Tuning a minibinder against a hemerythrin-like protein

The starting design is an 88-residue minibinder that lays its first and fourth helices against a helical surface of its target, a hemerythrin-like domain-containing protein from Candidatus Woesearchaeota. All structures and outcomes here are computed predictions, not laboratory measurements.

Target sequence: MKQTNEYTISQLMVDDHKHIMEHFTTFFMLVNKDKNESLRVLNNLQWELERHLLIEEKEVFLTYPVQSSNDQKMVDRLFADHHEILEKIDSLQKEIKRDEVVDCTSLKALWLRHESFERDVFYPAMDIVVSDVKKKEIYQKVNTLIEER

Starting binder sequence: NELAEEYFELRFELYDLMLSIRAGGDPEENRKRLERIVKKFLKFVKKYRPDAYEKYKEKLKEEPSLDDLYFAVRKFLRKVFWKARKEQ

Modelled complex:
Amino acid sequence: MKQTNEYTISQLMVDDHKHIMEHFTTFFMLVNKDKNESLRVLNNLQWELERHLLIEEKEVFLTYPVQSSNDQKMVDRLFADHHEILEKIDSLQKEIKRDEVVDCTSLKALWLRHESFERDVFYPAMDIVVSDVKKKEIYQKVNTLIEER
Amino acid sequence: NELAEEYFELRFELYDLMLSIRAGGDPEENRKRLERIVKKFLKFVKKYRPDAYEKYKEKLKEEPSLDDLYFAVRKFLRKVFWKARKEQ
């Protein structure tokens, strides 16, 4: 049995989600309590998250072999979620800078729903429907980009 | 797909600029980079959504700071890409 450091696309992306969630957790602990630290953590979160989202859109979402309208709706939803997540973060940055008390409930709910859909539905579908050769190619591109941070 | 390739080229240029802004890089150099990206964005709009070109050109004229201009370009680039992608 081959035991290697290689991950499936699912495992690779889920591991990066754990990293991102740690940034979210730290931000949620600080928001409304420490303006300067919450902004610093939110900026780091945005950097990590936007990098993850861009890599994912380019190398994973656009690689999924859309064969039905349901496939297209799934991919469209994933893109739409990404855009909404980034817009909510932009809004929070502005609100915090203006010394407003912010409510992160909708961002947290959106991220958790999006992350769980990717983990439970989309990444397993990728691992099944994409050829082994193509999966290896995607894995190498994504892993290299993730490790460079 | 040429649309997607041009979109991601611009998004990664914006991302790289964000790193410089957040690191406290030279504001004048960051402004010049953003202005170059704005020109590329407007070419992208002209190519894929010509009916929206004047709208986005006007919206970008009223940005009070480097950060606001950055976020506007990122937001508008995504909107143009999303609309153009659906229409293909």

On binder helix 1, F8, F12, Y15 and L19 cover a strip of the target running from W47 through L54 to L62, while R11 forms a salt bridge with target E50 and R22 hydrogen-bonds to target Q46. On helix 4, F71 rests against target D90, R74 pairs with target E50 and D90, R78 meets target H83, and W82 lies on target D76 and F79. Every mutation is in the binder, and each variant is compared with the current lead, the best design so far.

The first variant is F12->Y + L19->Q + W82->Y, replacing residues that touch target L54, W47, and D76 and F79, respectively. It ranks about level with the starting design, which stays the lead. Y12 adds a contact with target K58 and Q19 remains on W47, but Y82 finds no steady partner and binder R11 loses its salt bridge. Gains and losses may offset each other.

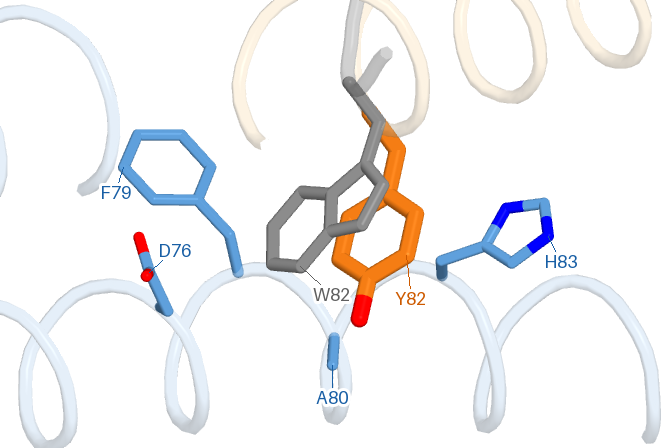
W82->Y is shown near target D76, F79, A80 and H83, with the old side chain gray, the new one orange and target residues blue. Only one of the repeated predictions is pictured each time, with dashes for its possible hydrogen bonds; the description keeps to bonds found in a majority of the models.

F8->L + F81->Y changes one ring that lies against target E57, K58 and L62 and another with no steady target contact. The pair is expected to hurt and is dropped. The variant cannot be placed reliably on the target, so contacts offer no explanation. Losing the ring at position 8 is a plausible cause, though the two mutations are not separated.

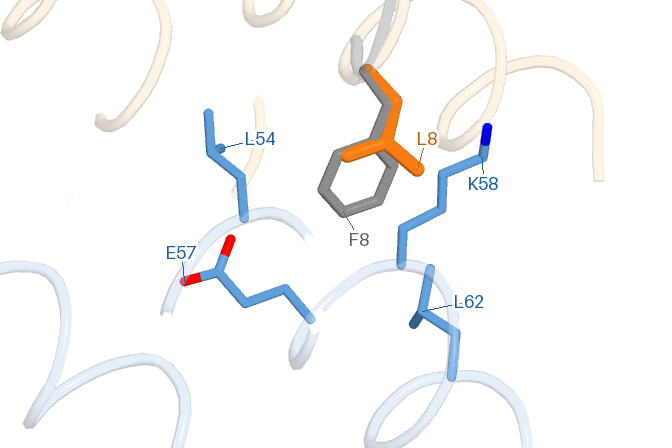
F8->L is overlaid on the earlier design's pose beside target L54, E57, K58 and L62.

In R22->K + R85->P, the first arginine hydrogen-bonds to target Q46, and the second only grazes target L62, Q72 and D76. This variant ranks lower and is set aside. Its position on the target is also uncertain. Proline lacks a backbone amide hydrogen and may disturb the end of helix 4, but the shorter reach of lysine could contribute too.

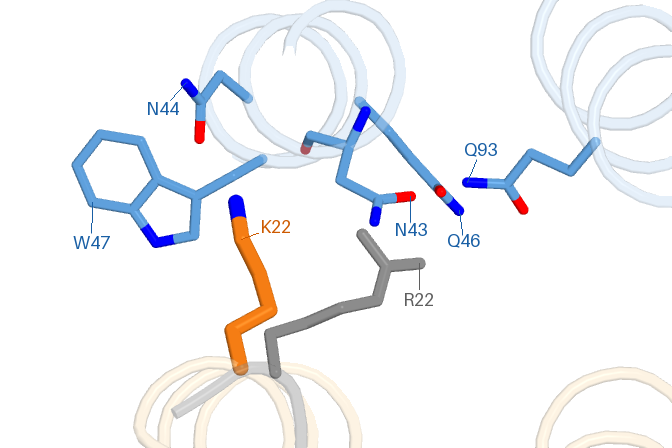
R22->K is laid onto the earlier design's pose near target N43, N44, Q46 and W47.

F8->Y adds a hydroxyl to the ring that contacts target E57, K58 and L62. Predicted affinity is essentially unchanged, so F8 stays. Tyrosine keeps those contacts, reaches target L54 and hydrogen-bonds to E57, while binder R22 loses its hydrogen bond to target Q46. The site appears to accept either aromatic ring, with no net reward for the hydroxyl.

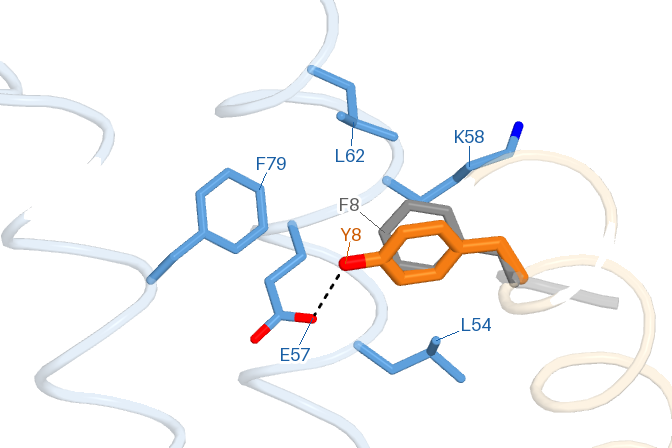
F8->Y appears among target L54, E57, K58, L62 and F79.

R85->Y replaces the arginine that brushes target L62, Q72 and D76. The mutation is expected to help, and this variant becomes the current lead. Y85 settles against target L62. A broad ring probably suits that nonpolar side chain better than a flexible, charged arginine does.

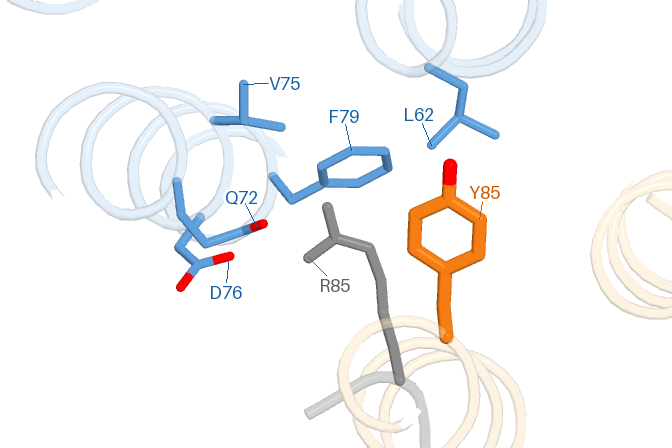
R85->Y is shown with target L62, Q72, V75, D76 and F79.

K79->R alters a helix 4 lysine that has no lasting contact with the target. The ranking hardly moves, and the lead keeps its lysine. R79 forms a salt bridge with target E87, but the binder shifts, separating Y85 from target L62 and bringing binder K75 near the like charge of target K94. These costs may cancel the value of the new bridge.

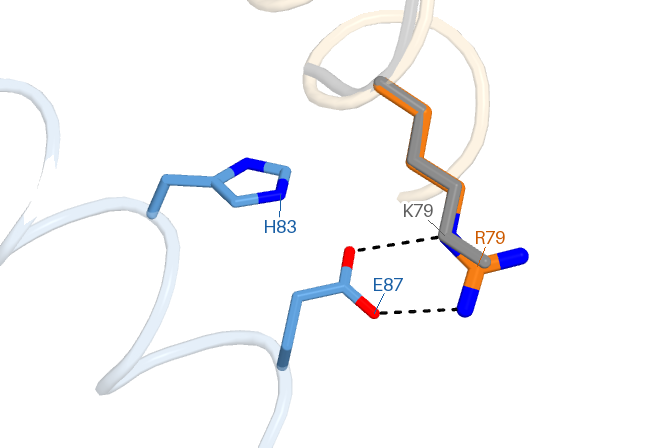
K79->R is shown near target H83 and E87, with the old binder laid onto the new pose.

L19->V shortens a helix 1 side chain that rests on target W47. The result is expected to be a stronger binder and takes over as the current lead. V19 now only skims W47, so the contacts do not explain the gain. Perhaps a smaller neighbor lets the helix sit more comfortably beside the bulky tryptophan.

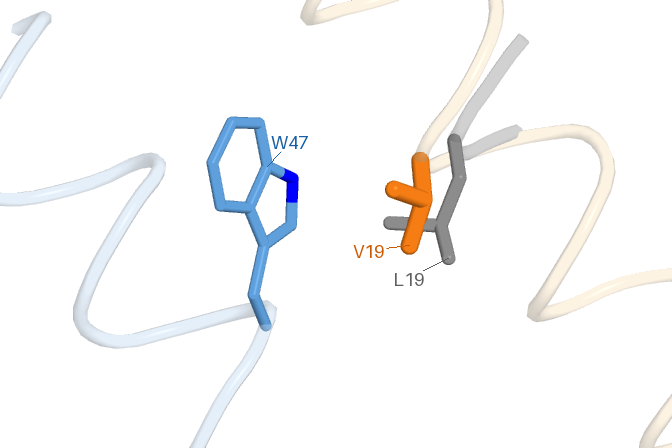
L19->V is shown beside target W47.

R31->M lies on helix 2, where the arginine makes no consistent contact with the target. It is expected to reduce affinity and is not kept. Methionine makes no such contact either, leaving the interface without an answer. An effect on the binder's own fold or overall charge is possible.

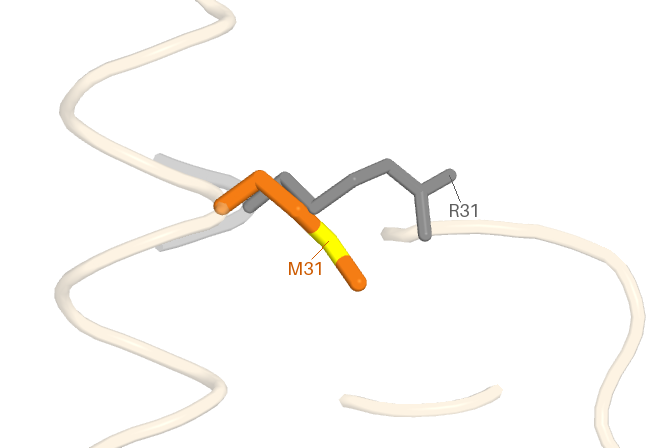
R31->M is shown with no target residue close enough to draw.

R11->Q + Y15->L + W82->Y involves both interface helices. R11 pairs with target E50 and touches L54. Y15 covers target W47, E50, R51 and L54 and hydrogen-bonds to the W47 backbone, while W82 lies on target D76 and F79. The combination ranks lower than the current lead and is discarded. In a shifted pose, Q11 retains only L54, L15 touches R51 and L54, and Y82 moves to target A80 and H83. Binder R74 also loses its bridge to target D90, so weakened charge pairing is a likely cause.

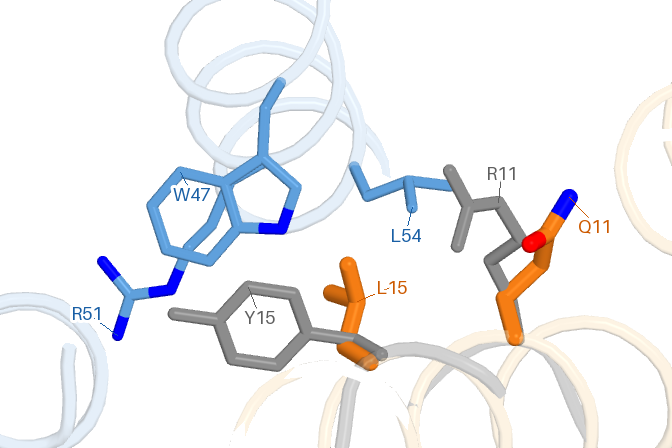
Y15->L and R11->Q appear near target W47, R51 and L54, with the old binder laid onto the new pose.

Y15->L + W82->Y replaces the same two aromatic residues, on the target's W47 and F79 patches, while leaving R11 in place. This variant is expected to enhance affinity greatly and becomes the current lead. L15 fits against target W47, E50 and R51, and Y82 stays on D76 and F79 while adding a hydrogen bond to D76. Binder E5 also gains a salt bridge with target K58. The smaller side chains may let the helices seat better, though neither can be credited alone. Since the previous variant differs only by R11->Q, that mutation accounts for the gap between them.

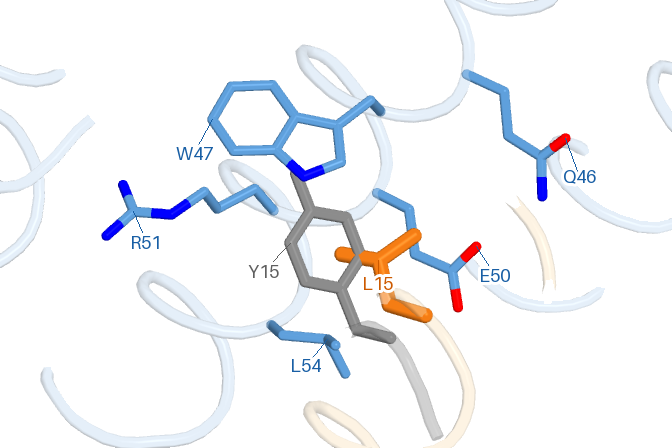
Y15->L is shown among target Q46, W47, E50, R51 and L54.

K79->R is now made in this lead, where the lysine still lacks a steady partner. It ranks far lower and is rejected. The bridge to target E87 forms again, but the pose shifts, breaking the pairing of binder E5 with target K58 and the contact of L15 with target E50. The value of a salt bridge seems to depend on what the rest of the interface gives up for it.

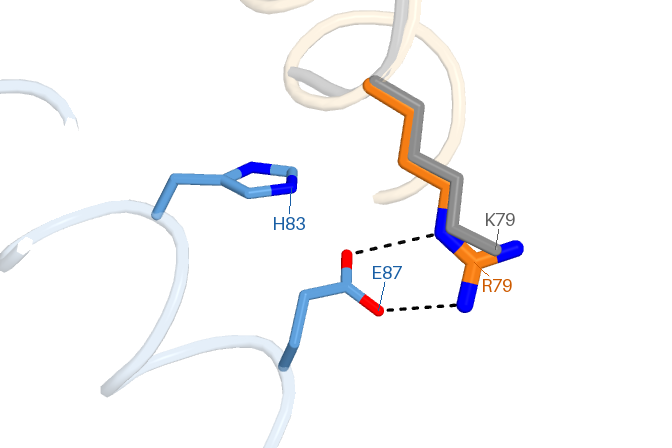
K79->R appears beside target H83 and E87, with the old binder overlaid on the new pose.

F12->G removes the ring that sits on target L54. It is expected to hurt badly, so F12 is retained. Glycine scarcely reaches L54, and the bridge from binder E5 to target K58 disappears. The likely costs are lost nonpolar contact and a more flexible backbone within helix 1.

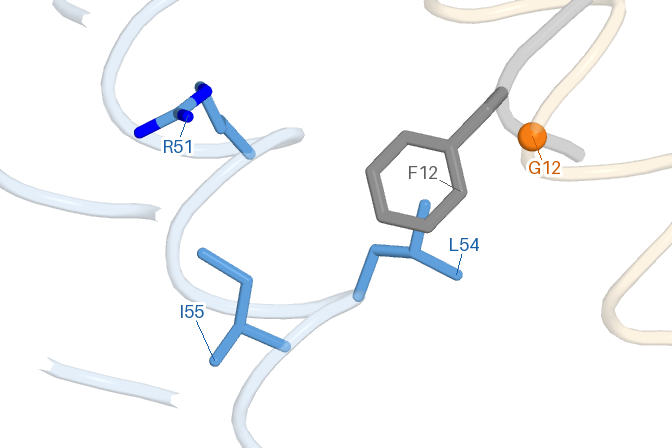
F12->G is shown with target R51, L54 and I55.

F8->N + Y70->H replaces the ring spanning target L54, E57, K58 and L62, together with a tyrosine at the fringe of target Q46 and E50. The variant is expected to be a much weaker binder and goes no further. No dependable pose emerges. A small polar residue probably cannot substitute for the ring at position 8, although Y70->H may share the blame.

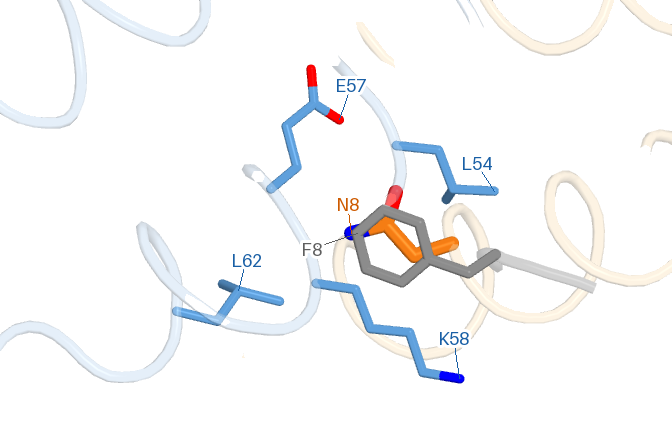
F8->N is shown near target L54, E57, K58 and L62.

R11->E reverses the charge of the residue that pairs with target E50 and leans on L54. A large drop in affinity is predicted, and the lead is unchanged. E11 still touches L54, but the salt bridge is gone and the binder adopts a different pose. Together with the glutamine result, this suggests that position 11 needs a positive charge facing the acidic target surface.

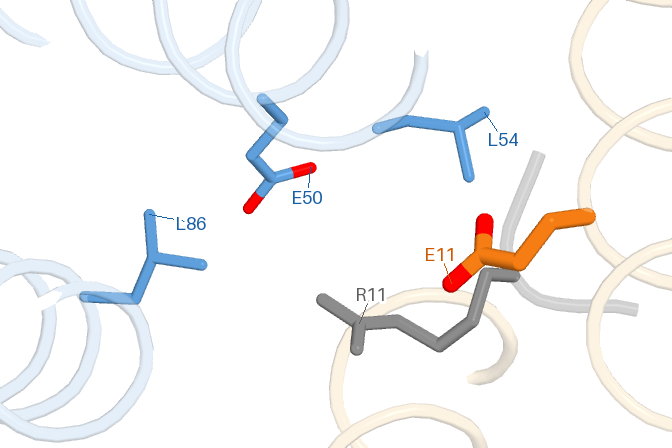
R11->E is shown with target E50, L54 and L86.

A4->F + K75->Q + K79->R changes three loosely engaged residues: A4 grazes target L62, K75 grazes target H83, and K79 has no stable contact. The trio ranks higher and becomes the current lead. In a shifted pose, F4 covers target L62 and F79, Q75 hydrogen-bonds to target D90, and R79 bridges to target E87. Binder R11 gains a bridge to target E57 and F12 reaches target K58 and L145, although binder E5 loses its bridge. The added ring may support the new seating, and neutral Q75 may avoid repulsion from target K94, but no single mutation can claim the gain.

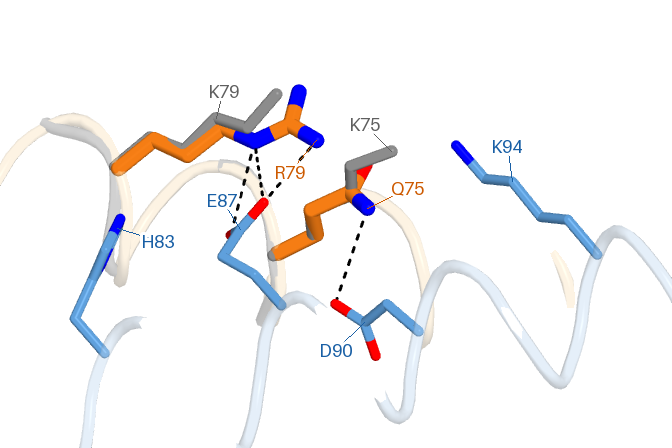
K75->Q and K79->R appear near target H83, E87, D90 and K94, with the old binder laid onto the new pose.

R74->H replaces an arginine that bridges target E50 and D90 and hydrogen-bonds to Q46. It is expected to reduce affinity sharply and is not adopted. H74 touches and hydrogen-bonds to E50, but both salt bridges are lost. Histidine, shorter and mostly uncharged, probably cannot span and balance the two acids.

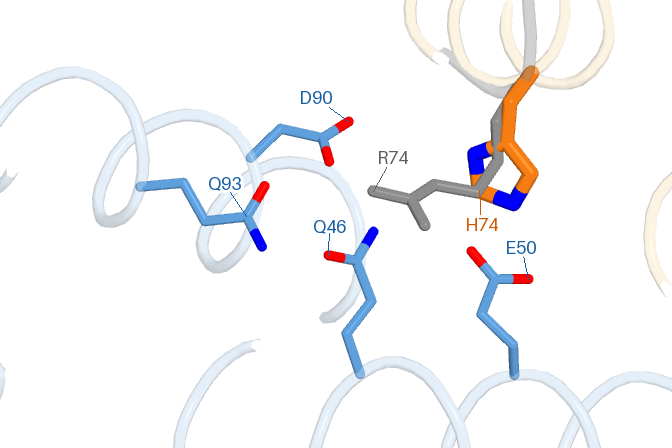
R74->H is shown among target Q46, E50, D90 and Q93.

The best design overall carries A4->F + Y15->L + L19->V + K75->Q + K79->R + W82->Y + R85->Y. It ranks far higher than the starting design, and its interface is predicted with confidence.

Final binder sequence: NELFEEYFELRFELLDLMVSIRAGGDPEENRKRLERIVKKFLKFVKKYRPDAYEKYKEKLKEEPSLDDLYFAVRQFLRRVFYKAYKEQ

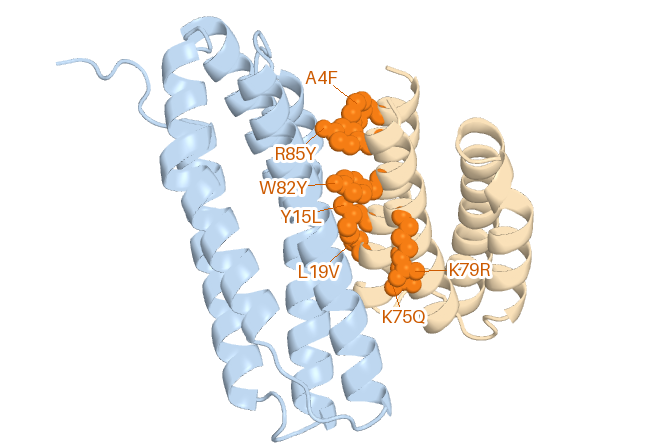
The whole final complex shows the target in pale blue, the binder in pale orange and the side chains that differ from the start as orange spheres.

The predictions favor a nonpolar face on binder helix 1, with aromatic rings at positions 8 and 12 over the target's L54, K58 and L62, and smaller aliphatic residues at 15 and 19 beside target W47. They also favor arginines at 11 and 74, facing target E50, E57 and D90, with binder R78 joining that charged network in the final model. Tyrosine is preferred at 85, where it ends up on target D76 and F79. Binder F4, L15, Q75, R79 and Y82 are supported only in combination, and R79 alone is neutral or strongly unfavorable. The changes to avoid are removing the positive charge at 11 or 74, stripping the ring from 12, and probably losing the ring at 8 or placing proline in helix 4. Even away from the interface, the predictions favor keeping binder R31 over methionine.